# Antibody variants against a Microvirga cold-shock protein

The target is a cold-shock protein from Microvirga, or possibly one domain of it.

Target sequence: MMTDKVKSYDEAEGFGFIQPDDAGQDVFVNAIAVERAGLSDLVAGQMASFDTFIDRRSGMIAIHDVEAA

Starting antibody Fv: VH: QVQLQQSGAELVKPGASVKLSCKASGYTFTHYTMHWVKQRPGQGLEWIGEIMIVLGIINYNQIFEGKATLTVDKSSTTAYLQLSSLTSEDSAVYYCARDDYYIIAMDYWGQGTSVTVSS VL: DIVMTQSPSSLTVTAGEKVTMTCKSSQSLFSKSLNKNKLTWYQQIPGQPPKLLIYWASTRYSGVPDRFTGSGSGTDFTLTISSVQAEDLAVYYCQNTLTTTLTFGVGTKLELK

The site spans strands bearing Phe15, Phe28, Phe53 and His64, a helical stretch around Ile32 and Arg36, and a loop carrying Arg56 and Arg57. Antibody residues are prefixed H: (heavy) or L: (light) and numbered sequentially along each chain; unprefixed residues are the target's. All structures and outcomes here are computed rather than measured, and real binding may differ. Each variant is built from, and compared with, the best design so far, called the current lead.

## H:Met52 to Arg, L:Ser33 to Asp, L:Leu102 to Phe

H:Met52 rests against Phe28, L:Ser33 meets Phe53 and hydrogen-bonds to the Ile54 backbone, and L:Leu102 touches Arg56. Together the swaps are predicted to be severely damaging. No reliable pose emerges, and no single swap can be blamed.

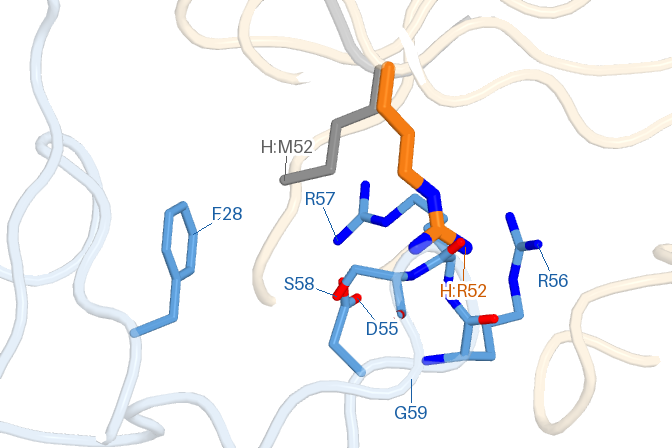
H:Met52 to Arg overlaid on the earlier pose near Phe28 and Arg57, with the old side chain gray, the new one orange and target residues blue. Dashes in these pictures mark polar contacts in a single prediction; the description keeps to bonds found in a majority of the models.

## H:Asp100 to Asn

In CDR-H3, H:Asp100 only grazes Ile32 and Arg57. The variant ranks lower, and its placement is uncertain. Losing a negative charge near Arg57 may matter in this background.

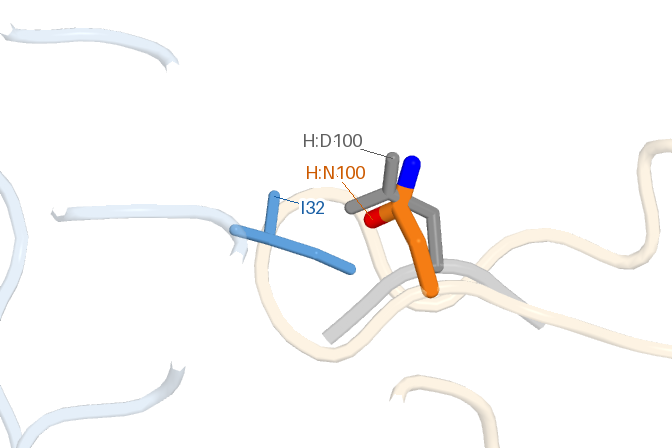
H:Asp100 to Asn, beside Ile32.

## H:Ile103 to Glu

H:Ile103, also in CDR-H3, has no lasting contact with the target. The swap is predicted to be advantageous and enters the current lead. Glutamate forms salt bridges with Arg56 and Arg57 and hydrogen-bonds to the Arg56 backbone, which probably outweighs repulsion from nearby Asp55.

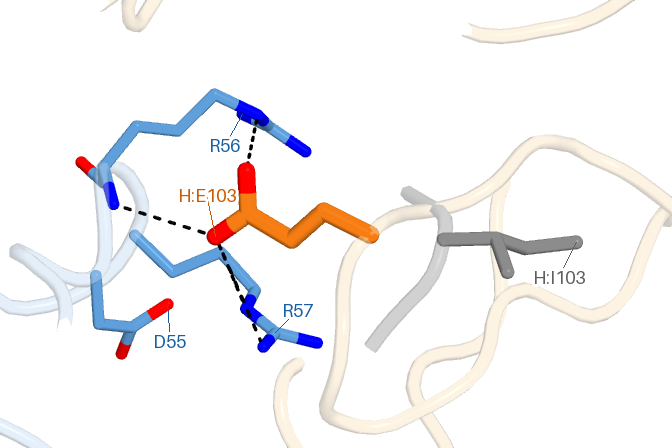
H:Ile103 to Glu near Asp55, Arg56 and Arg57, with the old binder overlaid on the new pose.

## H:Met52 to Lys

H:Met52, in CDR-H2, now touches both Phe28 and Arg57. With lysine, a much weaker binder is expected. No dependable pose is found, but a positive charge beside Arg57 is a plausible cause, and would fit the earlier arginine variant.

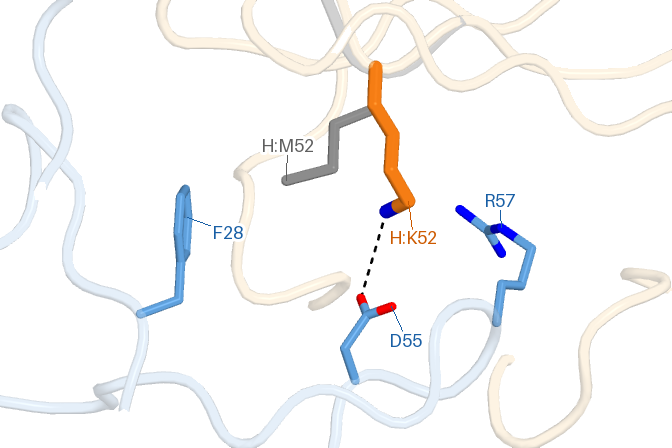
H:Met52 to Lys, among Phe28, Asp55 and Arg57.

## H:Thr30 to Arg

H:Thr30, in CDR-H1, just brushes Glu13. This swap is predicted to stabilize the complex and is carried forward. Arginine lies along Glu13 and hydrogen-bonds to the Ala12 backbone; its reach and positive charge likely suit this acidic loop.

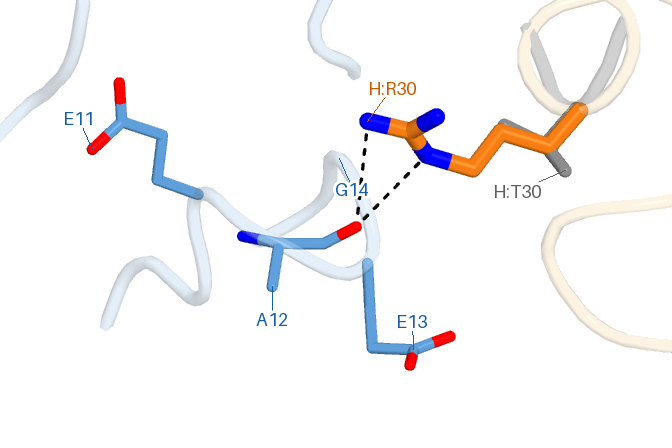
H:Thr30 to Arg, beside Glu11, Ala12 and Glu13.

## H:Tyr101 to Ile, H:Tyr102 to Arg, L:Leu102 to Phe

H:Tyr101 nestles among Phe28, Asn30, Ile32, Phe53 and Ile63, hydrogen-bonding to the Ile63 backbone and, through its own backbone, to Arg57. H:Tyr102 contacts Arg36 and His64, and L:Leu102 meets Arg56. The variant ranks far lower and cannot be placed reliably. Removing both tyrosine rings may strip the interface's center, though the swaps are not separated.

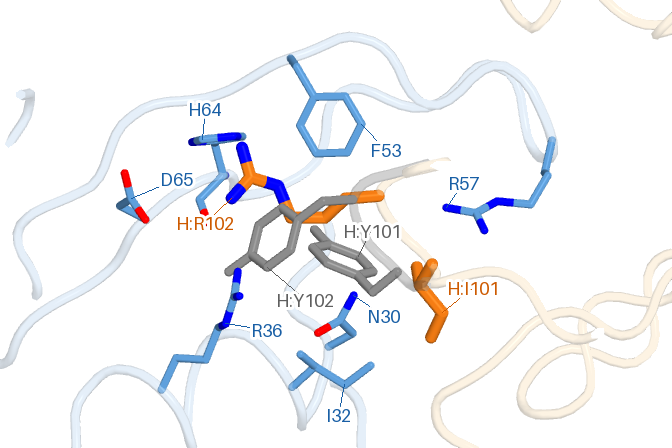
H:Tyr101 to Ile and H:Tyr102 to Arg, overlaid on the earlier pose near Arg36, Phe53 and His64.

## H:Met52 to Tyr

The methionine being replaced sits against Phe28 and Arg57. Tyrosine is predicted to be tolerated, leaving the current lead in place. It keeps the Arg57 contact but not the one with Phe28, suggesting that an uncharged side chain is acceptable even when bulky.

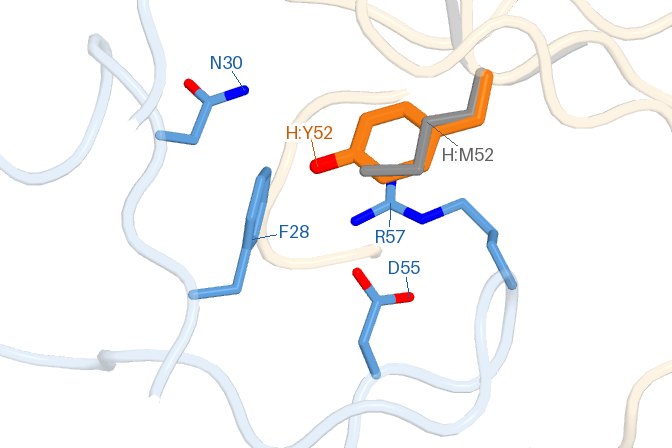
H:Met52 to Tyr, near Phe28, Asn30 and Arg57.

## H:Asn59 to Ser, H:Tyr101 to Phe, H:Tyr102 to Phe

H:Asn59, H:Tyr101 and H:Tyr102 hydrogen-bond to the backbones of Arg57, Ile63 and His64, respectively. The combination is predicted to be harmful. Both phenylalanines still make broad contact, but serine scarcely reaches Arg57 and these hydrogen bonds vanish. Rings alone may not suffice, although each swap's share is unknown.

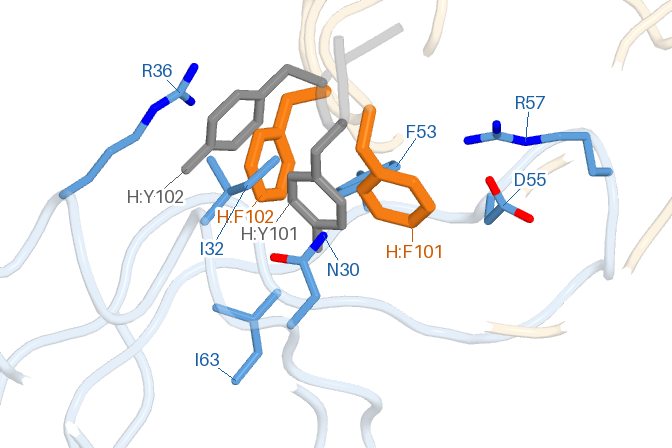
H:Tyr101 to Phe and H:Tyr102 to Phe, near Arg36, Phe53 and Ile63.

## H:Asn59 to Asp, H:Asp99 to Asn, L:Ser33 to Gln

H:Asn59 bonds to the Arg57 backbone, H:Asp99 lightly touches Arg56, and L:Ser33 lies against Phe53 and Ile54, bonding to the latter's backbone. These swaps are predicted to destabilize the complex greatly. Glutamine bonds to the Thr52 backbone instead, H:Asn99 has no stable contact, and both position 59 and H:Thr33 lose their hydrogen bonds to Arg57. A looser hold on the arginine loop may be responsible.

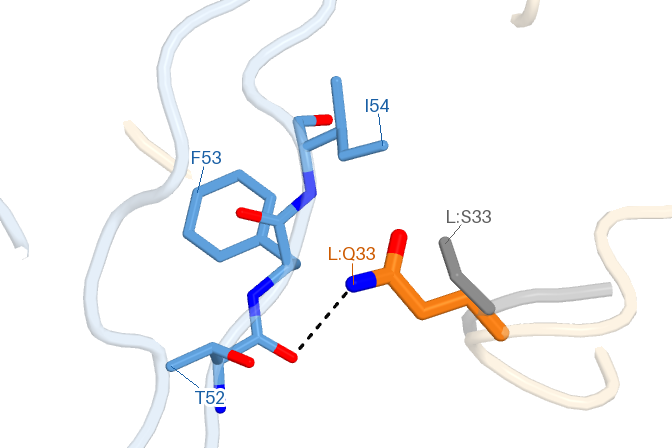
L:Ser33 to Gln near Thr52, Phe53 and Ile54, with the old binder overlaid on the new pose.

## H:Tyr101 to Phe, L:Leu34 to Phe, L:Leu102 to Val

H:Tyr101 bonds to the Ile63 backbone, while L:Leu34 touches Phe53 and L:Leu102 touches Arg56. A weaker binder is expected. L:Phe34 adds contact with His64, but valine hardly reaches Arg56 and the Ile63 bond again disappears. The repeat hints that the tyrosine hydroxyl matters, without isolating it.

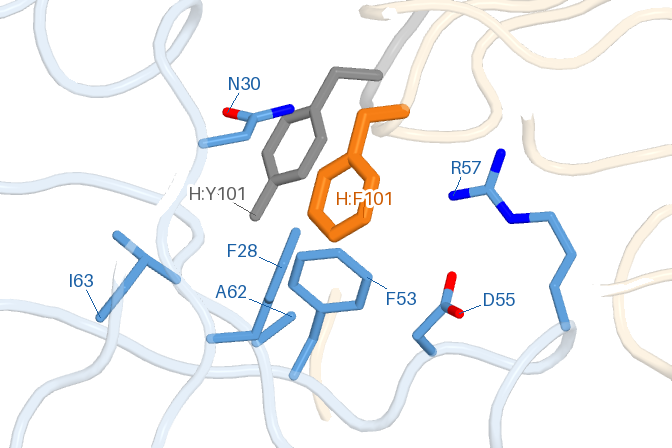
H:Tyr101 to Phe, among Phe28, Asn30, Phe53 and Ile63.

## H:Ile57 to Asn, H:Tyr101 to Lys, L:Ser33 to Arg

H:Ile57 leans on Ser58, H:Tyr101 sits between Phe28 and Phe53, and L:Ser33 bonds to the Ile54 backbone. The predicted damage is large, and no trustworthy pose results. Losing the central ring while adding positive charge near the arginine loop could explain it, though any of the swaps may contribute.

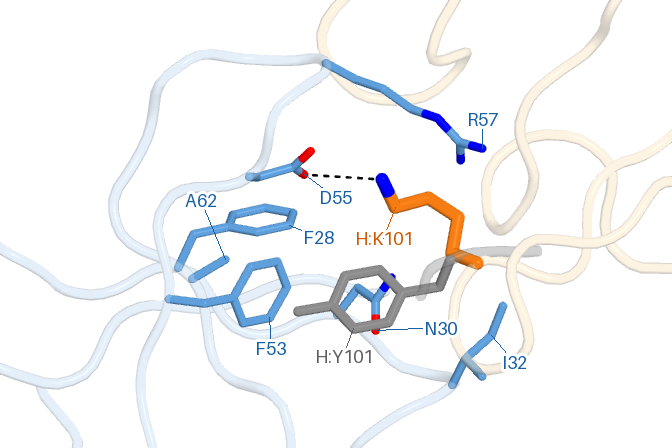
H:Tyr101 to Lys, near Phe28, Phe53 and Arg57.

## H:Ile104 to Tyr

H:Ile104, in CDR-H3, makes no persistent contact. The swap is predicted to be harmless, but brings no gain and is not kept. Tyrosine also fails to engage the target, which probably explains the indifference.

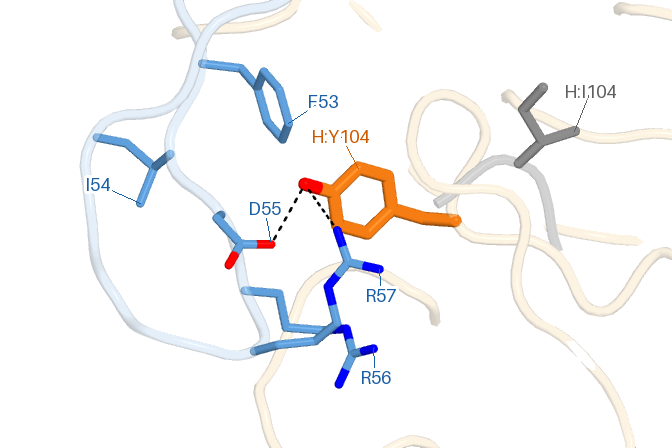
H:Ile104 to Tyr, shown with Asp55, Arg56 and Arg57.

## L:Thr100 to Ile

In CDR-L3, L:Thr100 has only glancing contact with Arg56. The variant ranks about level with the current lead, which stands. The new residue hydrogen-bonds to Arg56 through its backbone, so the side chain may matter little.

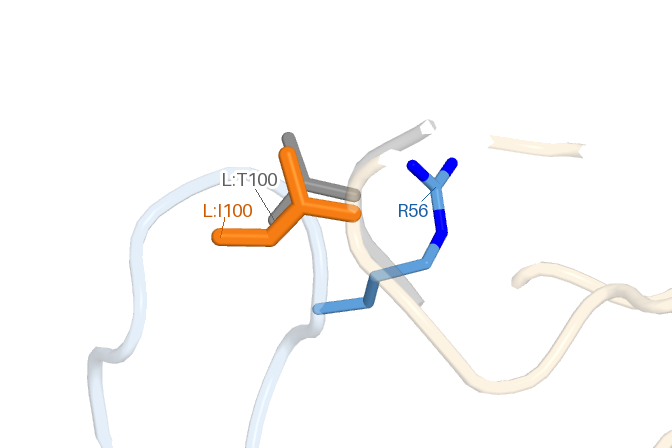
L:Thr100 to Ile, beside Arg56.

## H:Met52 to Tyr, H:Asp100 to Asn, H:Ile104 to Tyr

H:Met52 contacts Phe28 and Arg57, H:Asp100 skims Arg57, and H:Ile104 has no regular partner. The variant is expected to be a far stronger binder and becomes the current lead.

H:Tyr52 hydrogen-bonds to Asn30 while touching Arg57, and the H:Asn100 backbone bonds to Arg36. H:Tyr104 lies against both loop arginines, bonding to Asp55 and the Arg56 backbone. Meanwhile, H:Glu103 leaves Asp55 and forms a salt bridge with Arg36. Alone, each tyrosine swap is neutral and the asparagine swap ranks lower, albeit in the starting design. The gain therefore seems cooperative, perhaps reflecting a rearranged CDR-H3.

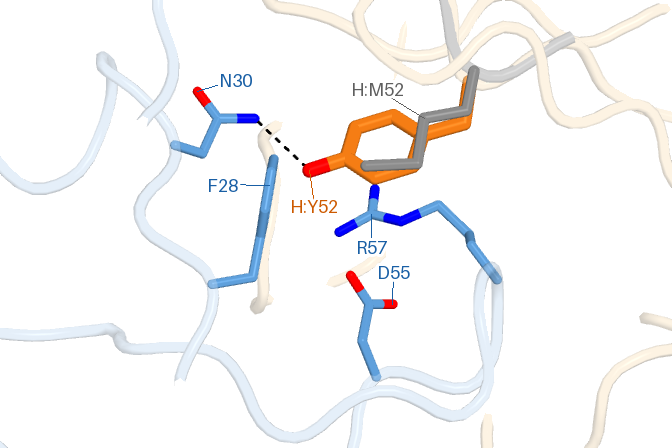
H:Met52 to Tyr, shown with Phe28, Asn30, Asp55 and Arg57.

## H:Ile57 to Phe

H:Ile57, in CDR-H2, rests on Ser58. Phenylalanine is predicted to be very harmful. It still touches Ser58, but the backbone hydrogen bonds from H:His31 to Asn30 and from H:Asn100 to Arg36 are lost, as is the contact of H:Tyr101 with Phe53. The larger ring may shift the whole antibody.

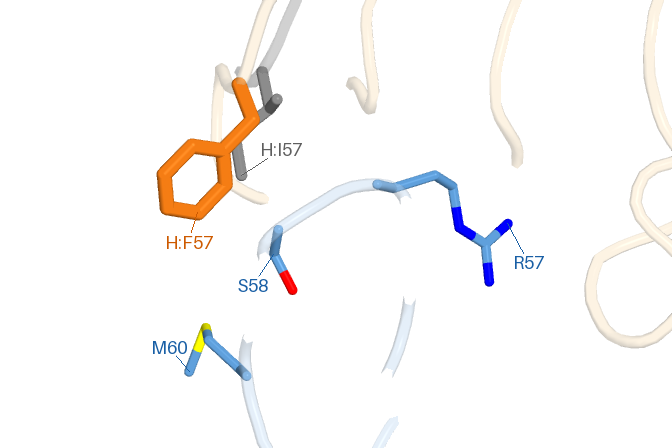
H:Ile57 to Phe, near Arg57, Ser58 and Met60.

## The final design and what the target favors

The best design carries H:Thr30 to Arg, H:Met52 to Tyr, H:Asp100 to Asn, H:Ile103 to Glu and H:Ile104 to Tyr. It ranks far higher than the start, and its interface is predicted with confidence.

Final sequence: VH: QVQLQQSGAELVKPGASVKLSCKASGYTFRHYTMHWVKQRPGQGLEWIGEIYIVLGIINYNQIFEGKATLTVDKSSTTAYLQLSSLTSEDSAVYYCARDNYYEYAMDYWGQGTSVTVSS VL: DIVMTQSPSSLTVTAGEKVTMTCKSSQSLFSKSLNKNKLTWYQQIPGQPPKLLIYWASTRYSGVPDRFTGSGSGTDFTLTISSVQAEDLAVYYCQNTLTTTLTFGVGTKLELK

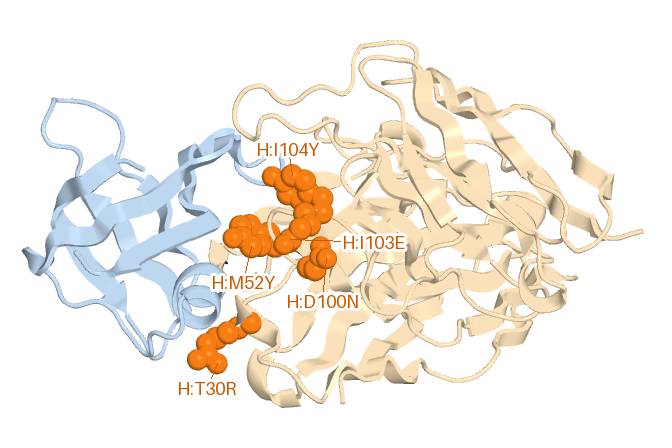
The final complex, with the target pale blue, the binder pale orange and side chains that differ from the start as orange spheres.

The predictions favor surrounding Arg56 and Arg57 with acidic and hydrogen-bonding partners: H:Glu50, H:Asp99, H:Thr33 and H:Asn59, together with tyrosines at H:52 and H:104, which help in combination with H:Asn100. They also favor glutamate at H:103, finally paired with Arg36, and arginine at H:30, reaching the acidic loop. On the aromatic surface, H:Tyr101 and H:Tyr102 cover Phe53 and its neighbors, supported by L:Ser33 and L:Leu34, while H:Val54 and H:Leu55 meet Phe15 and Phe28.

The clearest changes to avoid are positive charge at H:52 and a bulky ring at H:57. Every variant replacing H:Tyr101, H:Asn59, L:Ser33 or L:Leu102 also ranks lower, though always with other swaps present. Finally, swaps that look neutral alone may be favored together.